User: The target is an NlpC/P60 domain-containing protein from Gammaproteobacteria, and the binder is a nanobody.

Target: MAHWSEKYVGLPYVEGEMDCAGLAREVQRREFGRVIDLPSERAPGLRGLHRQIEALKTTYATPTGSPQDGDGVLMVSRGALDHIGIYCDIGGEPWVLHAMRGCAQVCLHRLRDLDGLNLTVEGFYQWLEN

Starting design: QVQLQESGGGLVQAGGSLRLSCAASAALSRFFIVGWYRQAPGKERAAAAAASNSGSTNAADSVKGRFTISRDNAKNTVYLQMNSLKPEDTAVYYCAAIDDDPSLTVYWGQGTQVTVSS

Computed backbone of the complex, before any changes:
Amino acid sequence: MAHWSEKYVGLPYVEGEMDCAGLAREVQRREFGRVIDLPSERAPGLRGLHRQIEALKTTYATPTGSPQDGDGVLMVSRGALDHIGIYCDIGGEPWVLHAMRGCAQVCLHRLRDLDGLNLTVEGFYQWLEN
Amino acid sequence: QVQLQESGGGLVQAGGSLRLSCAASAALSRFFIVGWYRQAPGKERAAAAAASNSGSTNAADSVKGRFTISRDNAKNTVYLQMNSLKPEDTAVYYCAAIDDDPSLTVYWGQGTQVTVSS
């Protein structure tokens, strides 16, 4: 049986539309019937992006130790950039669906493979519906 | 239902330029995102460049600065201007349009071959 994430894989990255926040909004609305109010625009610079990510941790979501399909995955690269994806449970294995600017598209990766992309999972977050 | 027709492909020498066109049978404003994908021999099809209805664009790192996507809403046509072409740009290029429906339906063109000779 096909996993719901399949329709998003390969969709093109476009800032303000299909970026990390845009992907999260679309997945929550389409697959889970949730409206999450993430900002559309990526804040400029590392400090601005960091502030947006910190707001996700408190304003838009709450930490969970037991992630489920659709939950947020907060990732950091070697101190340069924070990055947001969506947790996917595929066949009992954890994956992340995320929009990557450098790849120009939405990608699906196993959590165990993120190290090869210089990404480290900071934590998992259950979205707060408004 | 929605048809996309690519044109402008062909054989070009390295360093040359080509302009691909994609004529859509529906208004471009209908689509969430339009873009160009390419599939090189032995590789998976991957996004090369895309444009949103709001005018934001992106290009893959491998073509950034060389490929430019644009759209002409009056002609329902999407363009890919390809400059400074390299042999690794050899691929079948596909136009794609992502509908703003609940399923994010993707319409594909049939593809146009671009071959860059050294």

How does the nanobody sit?

Reply: All structures and binding effects here are predictions, with no binder made or tested. Numbering runs sequentially along each chain, without an antibody scheme.

The nanobody covers a target loop from Gly10 to Met18. In CDR1, Phe32 lies against target Glu17 and Met18, and Ile33 against Pro12 and Val14. In CDR2, Ser52 and Ser54 meet target Glu17, while Asn58 hydrogen-bonds to the backbone of Tyr13. In CDR3, Ile98 covers target Leu11 and Pro12, Leu104 rests against Tyr8 and Arg30, and Asp100 forms a salt bridge with Arg30. Framework residues Tyr37 and Ala47 hydrogen-bond to target Gly10 and Gln105, respectively.

User: What happens on changing binder valine 106 to phenylalanine?

Reply: This is predicted to leave binding about the same. In CDR3, Val106 only grazes target Leu11, whereas the ring settles against it. The extra hydrophobic contact brings no evident gain, so the starting sequence remains the working design.

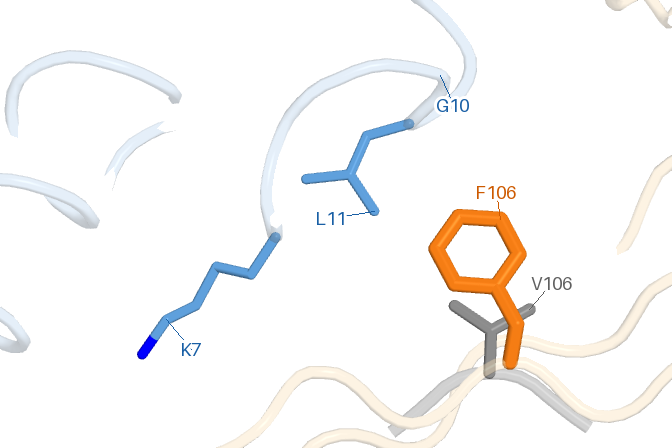
Valine 106 to phenylalanine near target Lys7, Gly10 and Leu11, with the old side chain gray, the new one orange and target residues blue. Dashes in these pictures mark polar contacts in a single prediction; only those that persist from model to model count as bonds in the text.

User: And serine 56 to arginine?

Reply: Predicted binding hardly moves, and serine stays. This CDR2 residue skims target Val14 and Glu15, while the longer arginine reaches Gly16 and Glu17. A positive charge might seem suited to this acidic stretch, but no salt bridge appears.

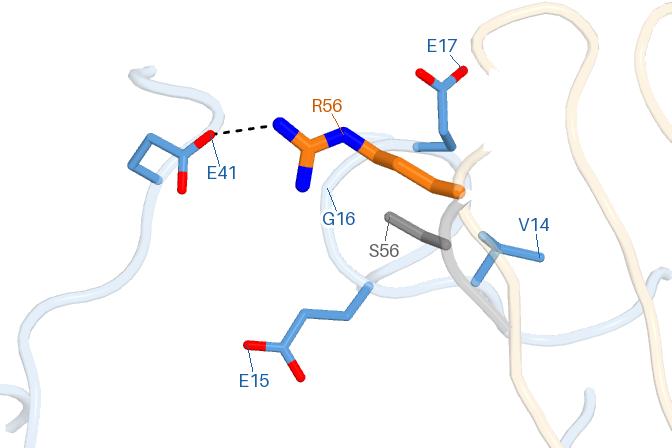
Serine 56 to arginine, with target Val14, Glu15, Gly16 and Glu17.

User: What about alanine 59 to aspartate?

Reply: The prediction is essentially unchanged. Ala59 in CDR2 only brushes target Ala104, and aspartate finds no lasting partner, suggesting a peripheral position. The change is not kept.

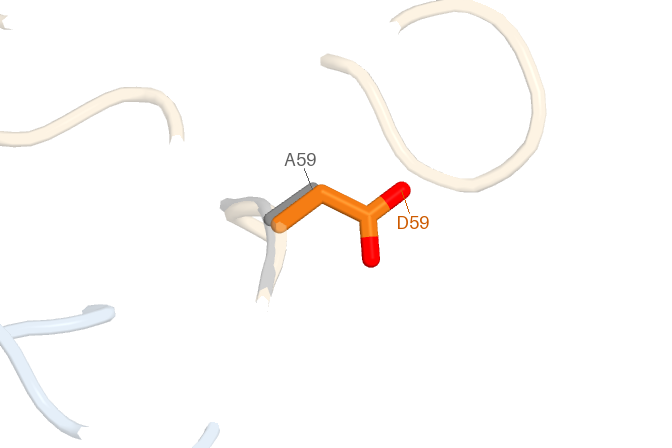
Alanine 59 to aspartate, with no target residue near enough to draw.

User: How does leucine 104 to asparagine fare?

Reply: It is predicted to diminish binding sharply and is dropped. Leucine lies against target Tyr8 and Arg30; with asparagine, the nanobody cannot be placed reliably. An aromatic ring and the hydrocarbon stem of an arginine both suit a nonpolar neighbor, which a polar amide probably cannot replace.

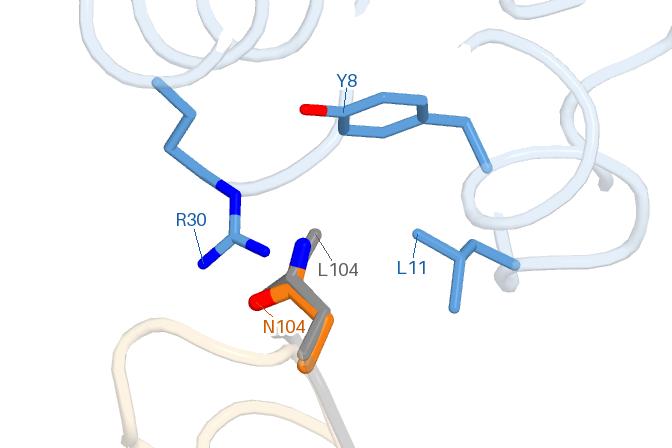
Leucine 104 to asparagine, with target Tyr8, Leu11 and Arg30.

User: What does phenylalanine 32 to tyrosine do?

Reply: Binding is predicted to hold roughly steady. Phenylalanine touches target Glu17 and Met18, while tyrosine keeps only Met18, and its hydroxyl gains no hydrogen bond to the target. The working design retains phenylalanine.

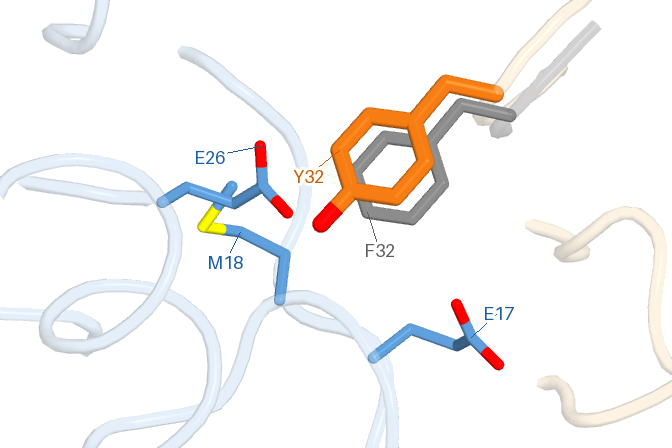
Phenylalanine 32 to tyrosine, with target Glu17, Met18 and Glu26.

User: And proline 102 to glutamate?

Reply: There is little predicted difference, so proline stays. This CDR3 residue hydrogen-bonds to target Arg30 through its backbone, and glutamate keeps that bond and adds a backbone bond to Lys7. Such bonds need no particular side chain, which may explain the tolerance.

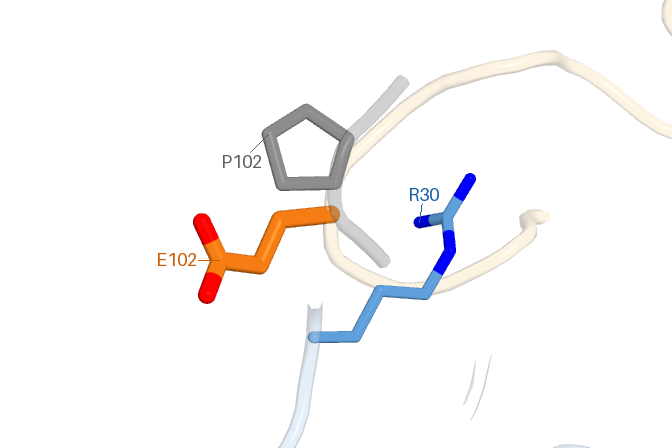
Proline 102 to glutamate, with target Arg30.

User: What about isoleucine 33 to phenylalanine?

Reply: This change is predicted to boost binding. The ring preserves isoleucine's contacts with target Pro12 and Val14 and extends to Met18, probably covering this hydrophobic patch more fully. Nearby, binder Phe32 gains contact with target Glu26, and Ser52 now hydrogen-bonds to Glu17. The Phe33 version becomes the working design.

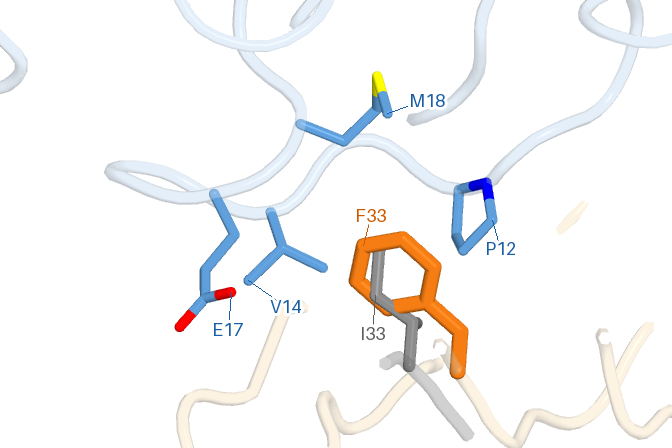
Isoleucine 33 to phenylalanine, with target Pro12, Val14, Glu17 and Met18.

User: On that design, what about leucine 104 to threonine?

Reply: Threonine is predicted to diminish binding greatly. Leucine here touches target Lys7, Tyr8 and Arg30, and without it no dependable arrangement of the complex emerges. Threonine, like asparagine, is shorter and more polar, so this site seems to need leucine's nonpolar reach. Leucine stays.

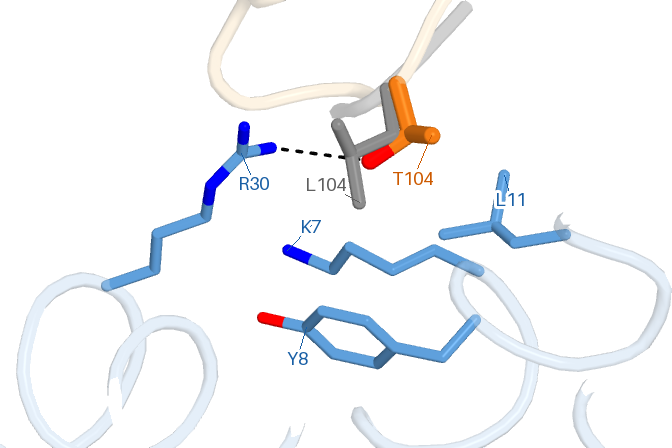
Leucine 104 to threonine, with target Lys7, Tyr8, Leu11 and Arg30.

User: And serine 52 to valine?

Reply: Here the change is predicted to diminish binding severely, and it is set aside. Serine hydrogen-bonds to target Glu17, while the valine design has no convincing bound position. Valine lacks the hydroxyl and puts a branched, nonpolar group beside a carboxylate; either could matter.

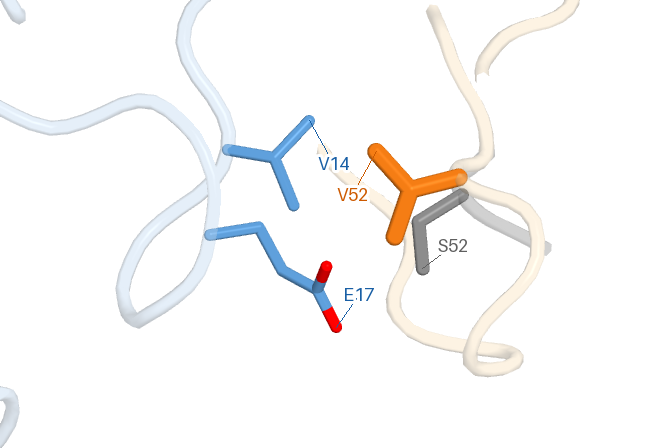
Serine 52 to valine near target Val14 and Glu17, with the variant laid onto the earlier design's pose.

User: How about isoleucine 98 to aspartate?

Reply: Aspartate is predicted to diminish binding by a wide margin. Isoleucine covers target Leu11 and Pro12, and replacing it leaves the nanobody's placement uncertain. Burying a charge against these nonpolar residues would cost it its water without supplying a partner, the likely reason. Ile98 remains.

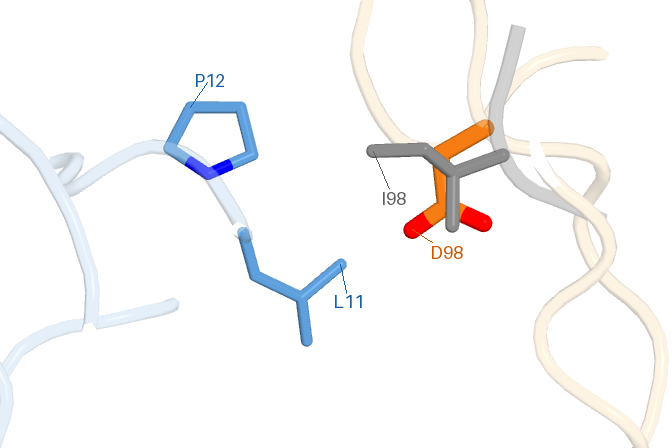
Isoleucine 98 to aspartate, with target Leu11 and Pro12.

User: What does phenylalanine 32 to tyrosine do in the current working design?

Reply: This time it is predicted to boost binding, and Tyr32 is carried forward. Phenylalanine touches target Met18 and Glu26, tyrosine keeps only Met18, and binder Asp61 gains a backbone-to-backbone hydrogen bond with target Gly102. The local contacts do not explain the gain. The same change was neutral beside Ile33, so its effect appears to depend on the neighboring Phe33.

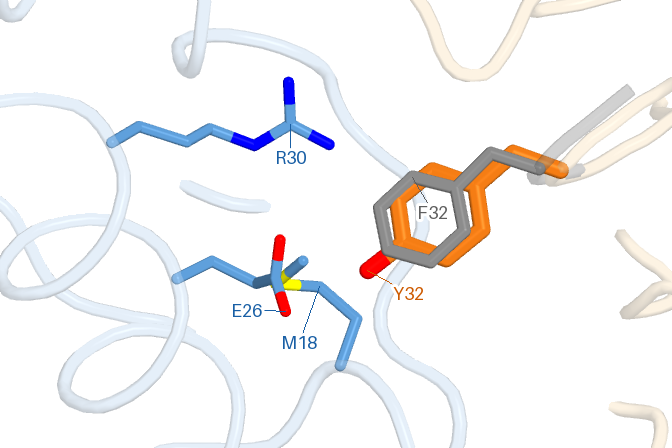
Phenylalanine 32 to tyrosine, with target Met18, Glu26 and Arg30.

User: And aspartate 101 to leucine?

Reply: That is predicted to diminish binding substantially. In CDR3, Asp101 makes a backbone hydrogen bond with target Arg30, whereas leucine lies against Glu26 instead. Binder Asp100 loses its salt bridge with Arg30, and Tyr32 loses Met18. Binder Lys64 also moves away from the like-charged target Arg101, but that relief evidently does not compensate. These scattered losses suggest that aspartate helps hold CDR3, and with it the nanobody, in position. It stays.

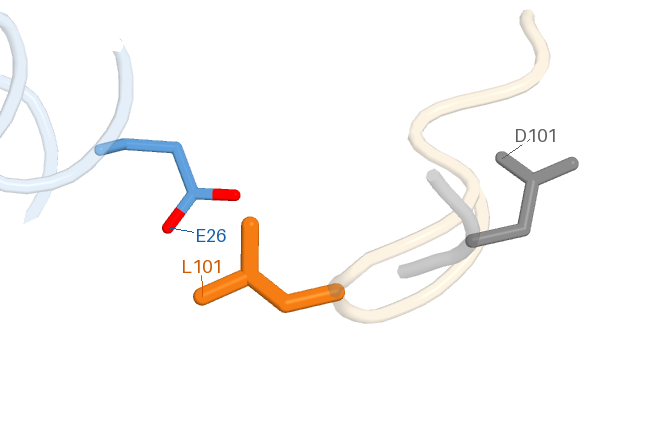
Aspartate 101 to leucine near target Glu26, with the old binder laid onto the new pose.

User: What about phenylalanine 33 to serine?

Reply: Serine is predicted to diminish binding markedly and is not adopted. The ring spans target Pro12, Val14 and Met18, while serine scarcely reaches Pro12. With phenylalanine ahead of isoleucine and serine far behind, hydrophobic bulk seems to be what counts here.

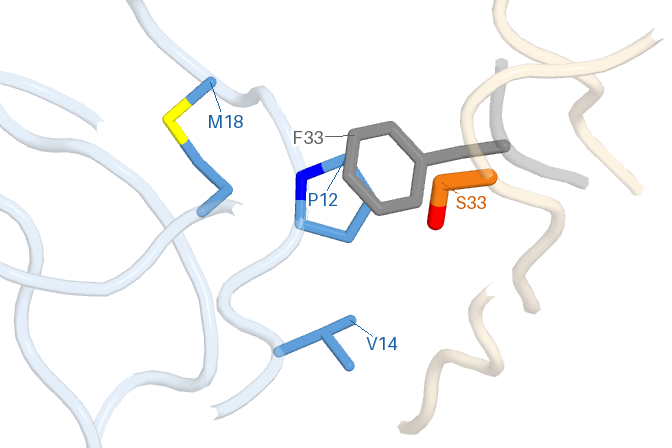
Phenylalanine 33 to serine, with target Pro12, Val14 and Met18.

User: And serine 52 to tyrosine?

Reply: This design is predicted to diminish binding steeply, so serine is retained. In place of a complex with Ser52 hydrogen-bonded to target Glu17, there is no trustworthy bound arrangement. Tyrosine has a hydroxyl, but at the end of a large ring. Taken with valine, this suggests a tight space suited to a small polar residue.

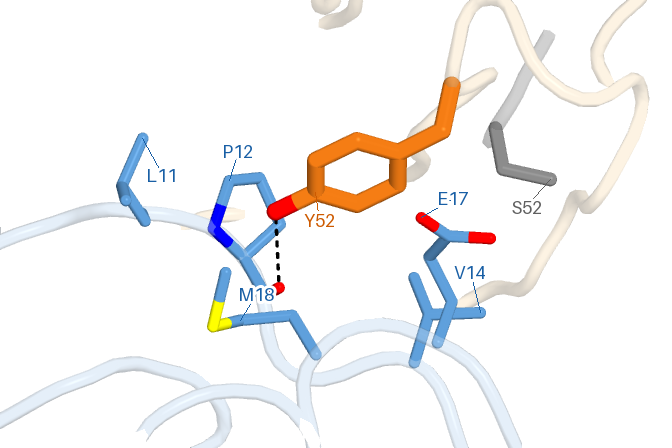
Serine 52 to tyrosine, with target Leu11, Pro12, Val14, Glu17 and Met18.

User: What happens with asparagine 58 to aspartate?

Reply: Aspartate is predicted to boost binding and joins the working design. Asparagine touches target Tyr13 and Val14 and hydrogen-bonds to the Tyr13 backbone. Aspartate keeps Val14 and bonds to the backbone of Glu15 instead, despite lying near that residue's negative charge.

Elsewhere, binder Tyr32 gains contact with target Glu26, Ala47 with Pro12, and Ser56 with Glu17, while Asp61 loses its hold on Gly102. A shift in how the nanobody sits along the loop may outweigh the repulsion.

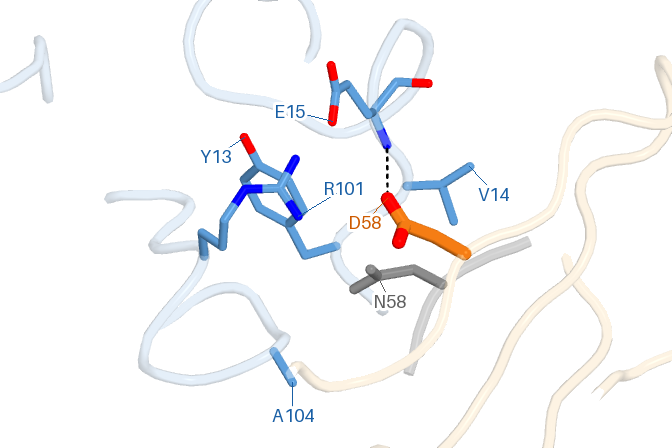
Asparagine 58 to aspartate, with target Tyr13, Val14, Glu15, Arg101 and Ala104.

User: Which design is best overall?

Reply: The one combining Tyr32, Phe33 and Asp58. It is predicted to bind far better than the start, and its interface is modelled with confidence.

Final design: QVQLQESGGGLVQAGGSLRLSCAASAALSRFYFVGWYRQAPGKERAAAAAASNSGSTDAADSVKGRFTISRDNAKNTVYLQMNSLKPEDTAVYYCAAIDDDPSLTVYWGQGTQVTVSS

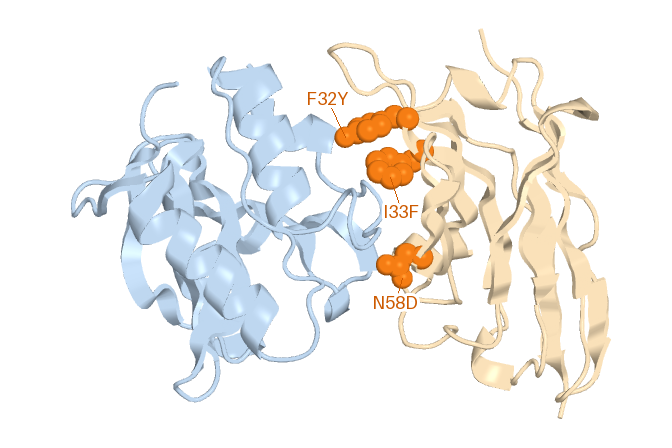
The whole final complex, with the target pale blue, the binder pale orange and side chains that differ from the start as orange spheres.

User: So what does this target want from a binder?

Reply: The predictions favor hydrophobic cover at the center: a large ring at binder position 33 over target Pro12, Val14 and Met18, isoleucine at 98 over Leu11 and Pro12, and leucine at 104 against Lys7, Tyr8 and Arg30. Tyrosine at 32 helps when Phe33 is beside it.

Around that center, they favor a small serine at 52 beside target Glu17, aspartate at 58 reaching the Glu15 backbone, and aspartate at 101, which seems to support the salt bridge from Asp100 to target Arg30. The framework also holds on through Tyr37, Ala47 and a salt bridge from Asp61 to target Arg101, though none of these was varied.

The changes tried at binder positions 56, 59, 102 and 106 make little predicted difference. What the predictions argue against is a small polar or charged residue at 33, 98 or 104, extra bulk at 52, and a hydrophobic replacement for Asp101.